Engineer: An arginine on one of the target's helices meets the starting binder with both its greasy stem and its charged tip. The target is a lysophospholipase L1-like esterase from Arthrobacter sp. AZCC_0090, and the design is a 64-residue minibinder.

Target sequence: MIEQGLWDAWFPTVRAVNRGIGGETTADIRRRLASSIASPVAVFLLAGTNDLTRGVPQVQTVEEVRRIVDTIIQRAPGCTVYLQSVTPRGLRYRDELVRLNGELRSLAEARAPRVKYVDLWPVLADREGALISEFTHDSVHLNGSGYAAWTSAIRPLVEAFAPSVPSPATEINRPPATPKADAKQRSTNAPA

Starting binder: MLIFLMFVFRDGDKVYEIISIAEDKDDIEFEWDDELDELDEEELEEFLEESRELAEDILDELEQ

Structure prediction before any mutation:
Amino acid sequence: MIEQGLWDAWFPTVRAVNRGIGGETTADIRRRLASSIASPVAVFLLAGTNDLTRGVPQVQTVEEVRRIVDTIIQRAPGCTVYLQSVTPRGLRYRDELVRLNGELRSLAEARAPRVKYVDLWPVLADREGALISEFTHDSVHLNGSGYAAWTSAIRPLVEAFAPSVPSPATEINRPPATPKADAKQRSTNAPA
Amino acid sequence: MLIFLMFVFRDGDKVYEIISIAEDKDDIEFEWDDELDELDEEELEEFLEESRELAEDILDELEQ
């Protein structure tokens, strides 16, 4: 199930990242780098919140995440895996989530530098360790402002893979032409 | 297990993102930014195919 708030919050931010390095050379560069097009440079992974809901033993959840991470490492050589913490929920889950996220952090650290842990709690949890009430209606799912906080936390990590944006003196490059919102037509399934 | 994946691809001086939410091989959804539509159709299909293959390999691994 795909949340519409995630799509809306994420895609406007990403368009800003595509301010070009100038010129006609992008097509020429693409041809020279074609062999690298087929492999991602990074994969951001988040999983485990539904396991908590279903009462799956924590050791099993950690093992499944480990198998996911190791599959990515094997199949996408050269990519960095960003393993994200499971997001905060209602306060009753805090201690269990802290333990689970501790195991996920250890999993990532054992695989450095290919795997890096991303702690989402500074931007999503309140002082008591619960999901910030303004970010949710049910203490589980993020609303639009919650998704915006999440995407803002990880956006710098994504942008680090882009070449440096030229200094402000060169930002005169033409802003992206008015991308059409309707261009969201894609080969994915209809919304469920 | 519900799995959120964001695949980041670099092509020249730009990065592109394809997001997938998957629970099993029958429920893999993909979403991407309008800027991927600026790639020609063959290049877009290559990124989508790599994203789908990796998502499917992950799901196959978890079924074992």
């Amino acid at each position: 199930m795909i949340e519409q708030g995630l799509w809306d919050a994420w895609f406007p931010t990403v368009r800003a990242v595509n301010r070009g390095i100038g010129g006609e050379t992008t097509a020429d560069i693409r041809r020279r780098l074609a062999s690298s097009i087929a492999s991602p440079v990074a994969v951001f992974l988040l999983a485990g919140t539904n396991d908590l809901t279903r009462g799956v033993p924590q050791v099993q959840t950690v093992e499944e995440v480990r198998r996911i991470v190791d599959t990515i490492i094997q199949r996408a050589p050269g990519c960095t895996v960003y393993l994200q913490s499971v997001t905060p929920r209602g306060l009753r889950y805090r201690d269990e989530l802290v333990r689970l996220n501790g195991e996920l952090r250890s999993l990532a650290e054992a695989r450095a530098p290919r795997v890096k842990y991303v702690d989402l709690w500074p931007v999503l949890a309140d002082r008591e360790g619960a999901l910030i009430s303004e970010f949710t209606h049910d203490s589980v799912h993020l609303n639009g402002s919650g998704y915006a906080a999440w995407t803002s936390a990880i956006r710098p990590l994504v942008e680090a893979f882009a070449p440096s944006v030229p200094s402000p003196a060169t930002e005169i490059n033409r802003p992206p032409a008015t991308p059409k919102a309707d261009a969201k037509q894609r080969s994915t399934n209809a919304p469920a | 297990m519900l799995i959120f994946l964001m695949f980041v691809f670099r092509d020249g001086d730009k990065v592109y993102e394809i997001i997938s939410i998957a629970e099993d091989k029958d429920d893999i959804e993909f979403e991407w930014d309008d800027e991927l539509d600026e790639l020609d159709e063959e290049e877009l299909e290559e990124f989508l195919e790599e994203s789908r293959e990796l998502a499917e390999d992950i799901l196959d691994e978890l079924e074992q």

Analyst: That is the target's R75. All structures and binding outcomes here are predictions from modelled complexes, not measurements. The binder's first strand pairs with target residues V41 to L46, while its second helix lies against target R67, I68, I72 and R75.

Engineer: Would you expect the variant with E31D and L39V to bind less well than the starting design?

Analyst: Yes, weaker binding is predicted, so the start remains the running best. On the binder's third strand, E31 rests against target W7 and F11, whereas the shorter aspartate only grazes target V14. Loop position 39 has no lasting contact either way. Lost reach may matter, but neither swap is isolated.

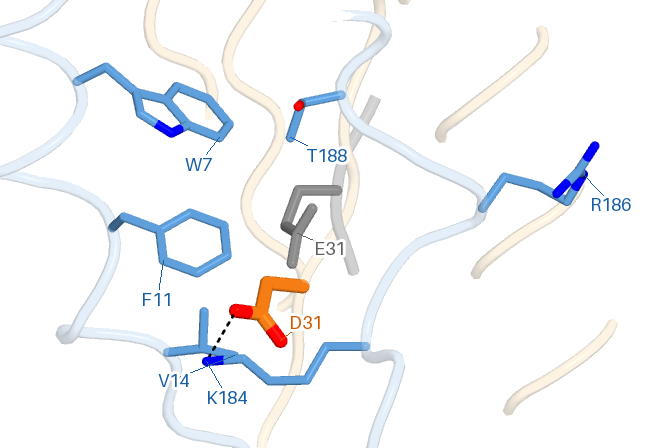
E31D near target W7, F11 and V14, with the old side chain gray, the new one orange and target residues blue. Throughout, dashed lines are the polar contacts of just the one model drawn; the discussion ignores those that don't recur across predictions.

Engineer: What's the verdict on F7Y, F30R, E35K and E50D?

Analyst: Unfavourable, with far weaker predicted binding. Binder F7 normally meets target V43, and binder E50 meets target A38; the other two have no steady partner. A hydroxyl might suit that greasy strand contact poorly, but the variant has no reliable pose to check.

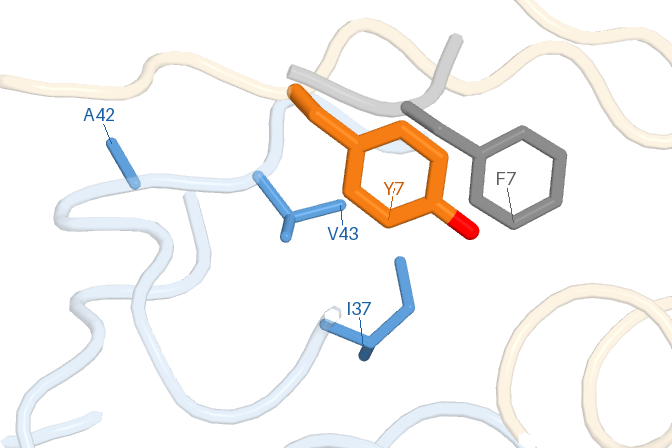
F7Y beside target I37, A42 and V43.

Engineer: Would F4Q with L39K be considered affinity-maturing?

Analyst: Yes, predicted affinity improves, making this the running best. On the binder's first strand, glutamine gives up the ring's contacts with target L6 and W150 but keeps its packing and backbone hydrogen bond with target L46. Binder K39 has no steady partner. As the pose shifts, binder M1 gains target V65, M6 trades target W10 for I154, and E23 hydrogen-bonds to target N50. The pair may allow a better seating.

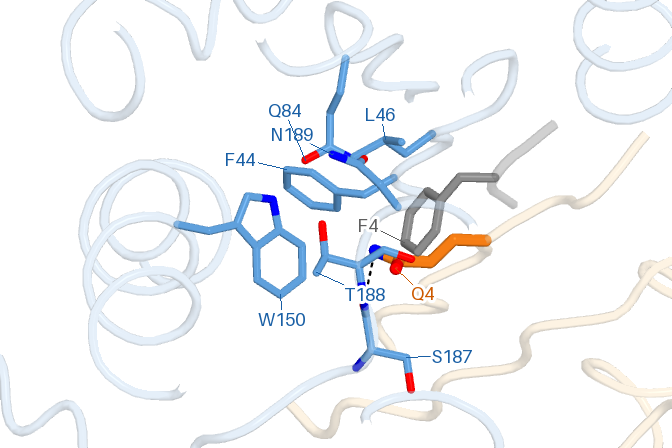
F4Q among target F44, L46 and W150.

Engineer: Tell me whether I21L, E31D and E45L together gain or lose affinity.

Analyst: The variant is predicted to lose affinity. In the running best, binder I21 meets target F11, E31 meets target I2 and V14, and E45 meets target R19 and I21. The replacements lose all that, with D31 merely brushing target K180. Binder L2 also loses its backbone hydrogen bond to target N50.

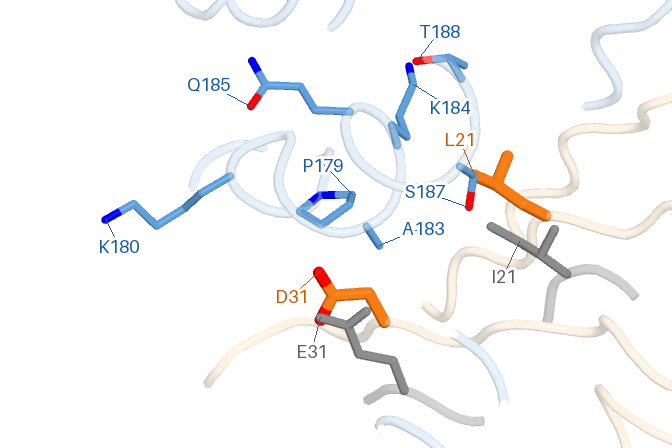
E31D and I21L, with target P179, K180 and K184.

Engineer: I'm worried M1F, E23D, E43L and E61P might wreck binding. Should I be?

Analyst: Yes, binding is predicted to worsen sharply, and no dependable pose emerges. Binder M1 normally nestles among target A47, D51, T61, E64 and V65. Binder E23 and E61 form salt bridges with target R54 and R67 respectively, while E43 has no steady partner. A rigid ring may fit worse than methionine, and proline removes a charge and can disrupt a helix, but the blame cannot be divided.

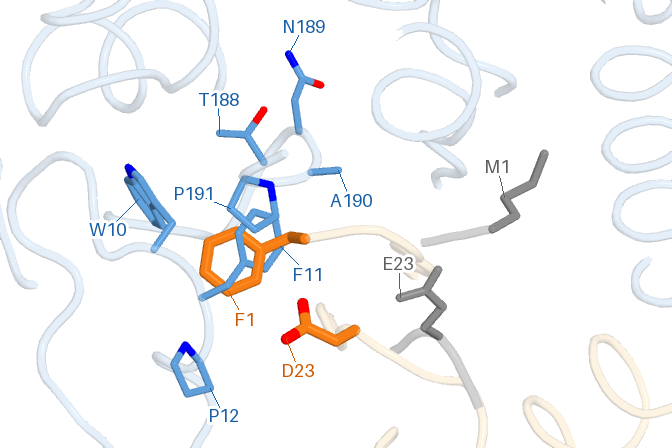
M1F and E23D, with the variant laid onto the earlier pose, near target W10, F11 and P12.

Engineer: Would you expect I19T with F47I to bind less well than the running best?

Analyst: Yes, weaker binding is expected. Binder strand residue 19 loses faint contacts with target V14 and Y147. Helix residue 47 stops brushing target I37 but still grazes A38. These are marginal contacts, so the shifted pose, which costs binder E23 its hydrogen bond to target N50, may matter more.

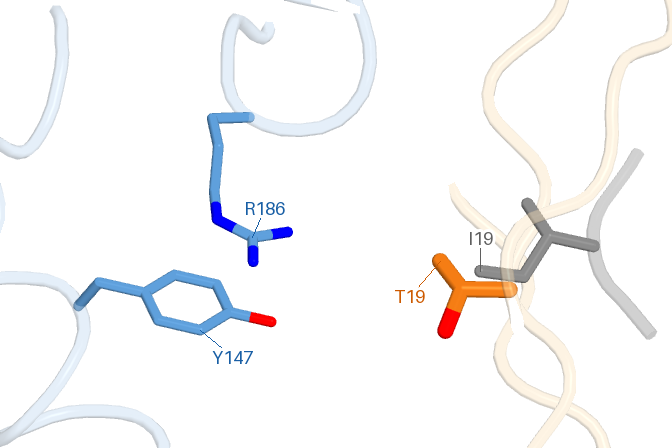
I19T with target Y147 and R186.

Engineer: And the verdict on D34L with E46K?

Analyst: Unfavourable, with weaker predicted binding. Position 34, in the binder's first helix, has no steady contact before or after, and 46, in the second, loses only a light touch on target I37. That explains little, though binder L2 and E23 both lose hydrogen bonds to target N50.

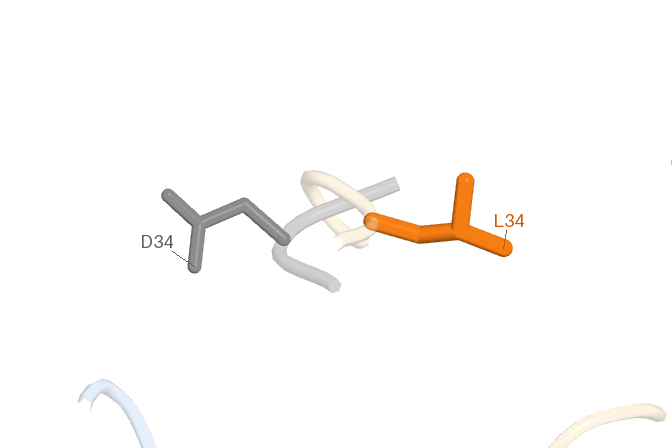
D34L, with the old binder laid onto the new pose and no target residue close enough to draw.

Engineer: Do K14N, E42D, E45W and L54M count as affinity-maturing?

Analyst: No, they erode predicted affinity severely. Binder position 14 stops grazing target A162, and 42 remains without a partner. Tryptophan at 45 loses the glutamate's contacts with target R19 and I21, and binder L2's hydrogen bond to target N50 goes. Methionine at 54 keeps target R75 and adds P40 and A76, so extra local contact guarantees nothing.

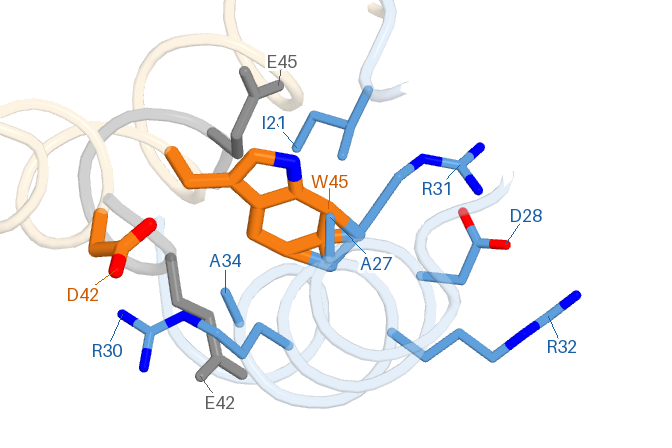
E45W and E42D near target I21, D28 and R31.

Engineer: Does the variant with E23K, D37H, F47L and L62Q gain or lose affinity?

Analyst: It loses heavily in the predictions and adopts a different pose. Binder E23 and D37 give up salt bridges to target R54 and R19 respectively, with H37 meeting target A34 instead. Binder position 47 loses its faint contacts. At the helix end, binder L62 covers target E64 and I68, while glutamine only skims target H141. Removing both charge pairing and hydrophobic cover plausibly unseats the binder.

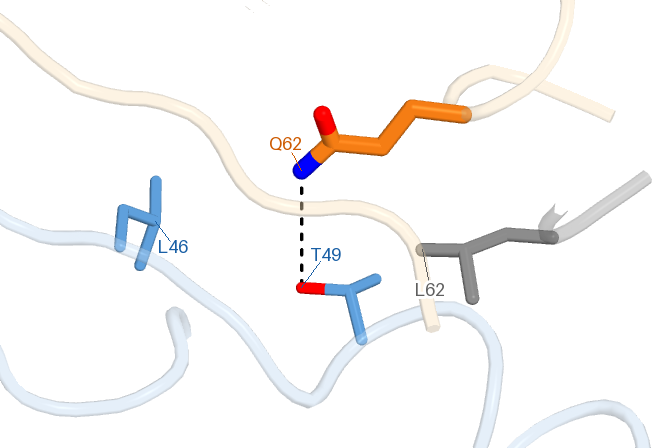
L62Q near target L46 and T49, with the old binder laid onto the new pose.

Engineer: Should I worry about Q4R with E17L?

Analyst: No, predicted binding is about the same, and the running best stays. Binder R4 keeps the backbone bond and packing with target L46 and adds a salt bridge to target E3. On the second strand, binder L17 only brushes target W10, F11 and V158, whereas glutamate sits against V158. Binder E23 loses its bond to target N50, so gains and losses may cancel.

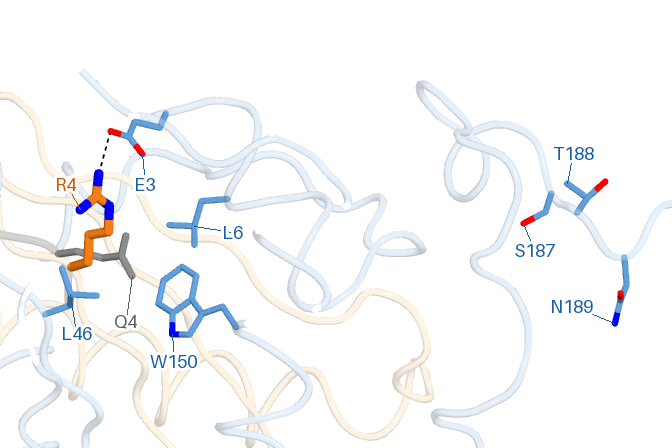
Q4R with target E3, L46 and W150.

Engineer: Is the variant with L2W and L48M predicted to bind less well than the running best?

Analyst: Yes, much weaker binding is predicted. Binder loop residue L2 touches target F11 and N50, with a backbone hydrogen bond to the latter. Tryptophan keeps only the packing against N50, perhaps being too bulky to sit the same way. Binder position 48 loses just a slight contact with target V17, making position 2 the likelier, though unproven, cause.

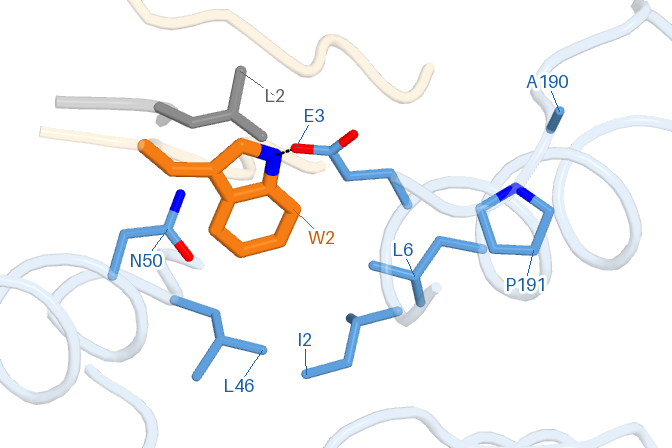
L2W among target I2, L46 and N50.

Engineer: What's the verdict on I19T, D34E, L44F and L54I?

Analyst: Favourable: predicted binding improves, and this becomes the running best. Binder positions 19, 34 and 44 end up without steady contacts. On the second helix, isoleucine at 54 keeps target R75 and adds P40, while binder E50 gains a salt bridge to R75. That arrangement may help, but methionine also reaches P40 in a much poorer variant. I19T, too, appears in an earlier loser, so no single swap earns the credit.

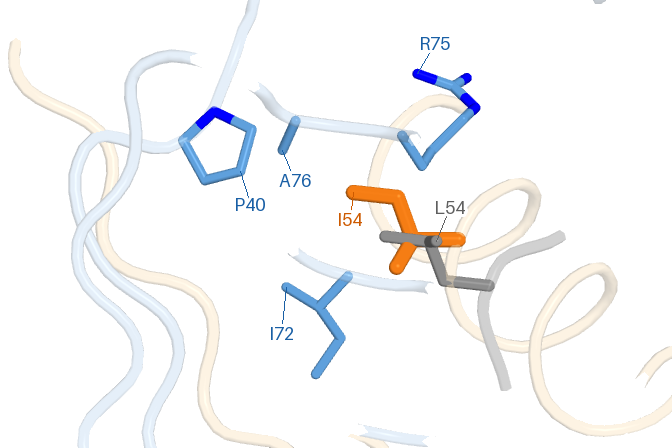
L54I with target P40, I72 and R75.

Engineer: Would E23Q, E50A and R52M mature affinity?

Analyst: No, predicted affinity stays roughly flat, and the swaps are not kept. Binder position 23 loses its links to target N50 and R54, but also escapes the like charge of target E3, which may compensate. Binder A50 trades the bridge to target R75 for contact with A38, and 52 has no steady partner either way. Neither salt bridge appears indispensable.

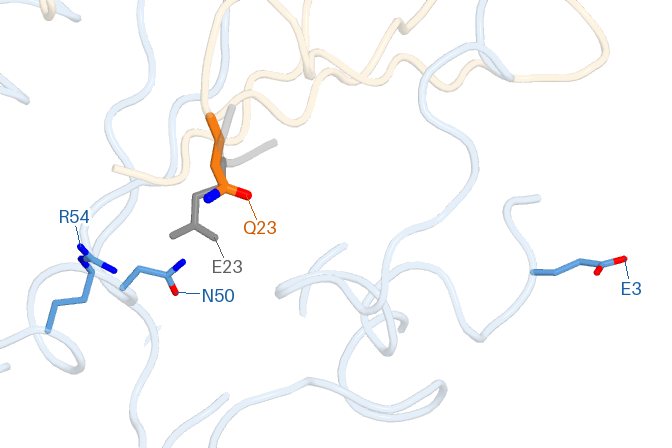
E23Q near target E3, N50 and R54.

Engineer: Tell me whether D13N, E45L and F47I gain or lose affinity.

Analyst: They gain predicted affinity, giving a new running best. Binder loop residue 13 exchanges contact with target P163 for a hydrogen bond to S164, which suits an amide. Binder position 47 moves from target A38 to the greasier I37, and 45 has no steady contact before or after. E45L and F47I each occur in variants predicted to be weaker too, so D13N or the changed background may be responsible.

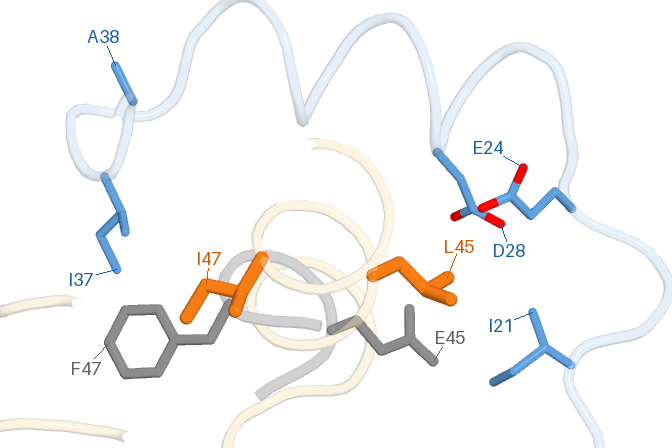
E45L and F47I near target I21, I37 and A38.

Engineer: I'm worried about L2G with F9M. Should I be?

Analyst: Yes, binding is predicted to worsen greatly. Binder L2 rests on target N50, whereas glycine only skims target L46, A47, G48 and N50. Binder M9 preserves the ring's contacts with target S39 and P40 and adds A38. Binder Q4 also stops packing against target L46, suggesting that glycine loosens the start of the strand, though F9M could contribute.

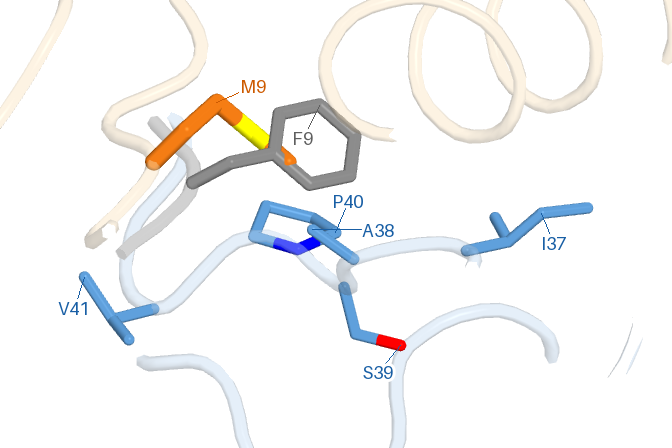
F9M alongside target A38, S39 and P40.

Engineer: Would you expect E17L, E31H, E34W and E61W to bind less well than the running best?

Analyst: Yes, far weaker binding is expected. Binder position 17 sheds a like-charge approach to target D182, H31 finds target W7, and 34 loses faint contacts with target K184 and R186. Binder W61 still touches target R67 but lacks the glutamate's salt bridge and hydrogen bond. That is a plausible cause, although the swaps are not separated.

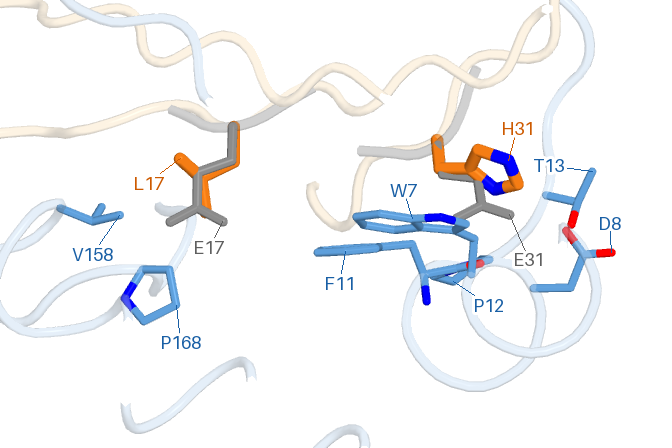
E31H and E17L near target W7, F11 and V158, with the old binder laid onto the new pose.

Engineer: Which design is best overall?

Analyst: The one carrying F4Q, D13N, I19T, D34E, L39K, L44F, E45L, F47I and L54I. It is predicted to bind far better than the start, with a confidently modelled interface.

Final binder: MLIQLMFVFRDGNKVYEITSIAEDKDDIEFEWDEELDEKDEEEFLEILEESREIAEDILDELEQ

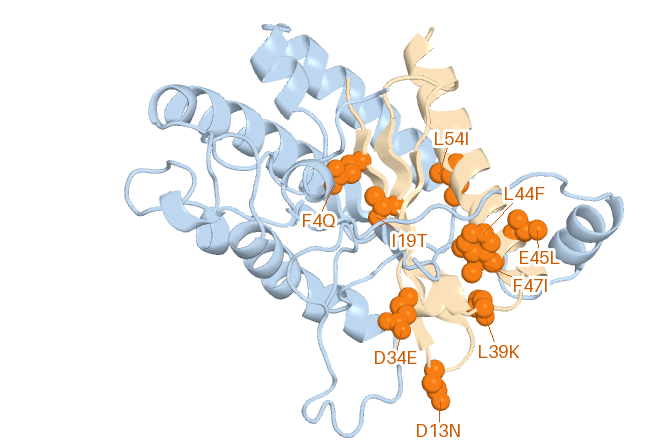
The whole final complex, with the target pale blue, the binder pale orange and side chains that differ from the start as orange spheres.

Engineer: So what does this target want from a binder?

Analyst: The predictions favour a strand whose positions 4, 6 and 8 pair through the backbone with target L46, F44, A42 and V41, supported by hydrophobic side chains at 5 through 9. Position 4 accepts glutamine or arginine and needs no ring. Ahead of it, they favour methionine at binder position 1 and leucine at 2, beside target N50.

Along the binder's helix, they favour aliphatic residues at 47, 54, 58 and 62, covering target I37, P40, I72 and I68. Nearby acids meet the target's arginines: binder E61 pairs with R67, and E50, E53 and D57 surround R75. In the binder's loops, asparagine at 13 reaches target S164, and 23 tolerates glutamate or glutamine.

Since swaps always come in groups, the cautions are inferences. The predictions disfavour glycine or tryptophan at binder position 2, aspartate at 31, lysine at 23, glutamine at 62, and proline or tryptophan in place of E61.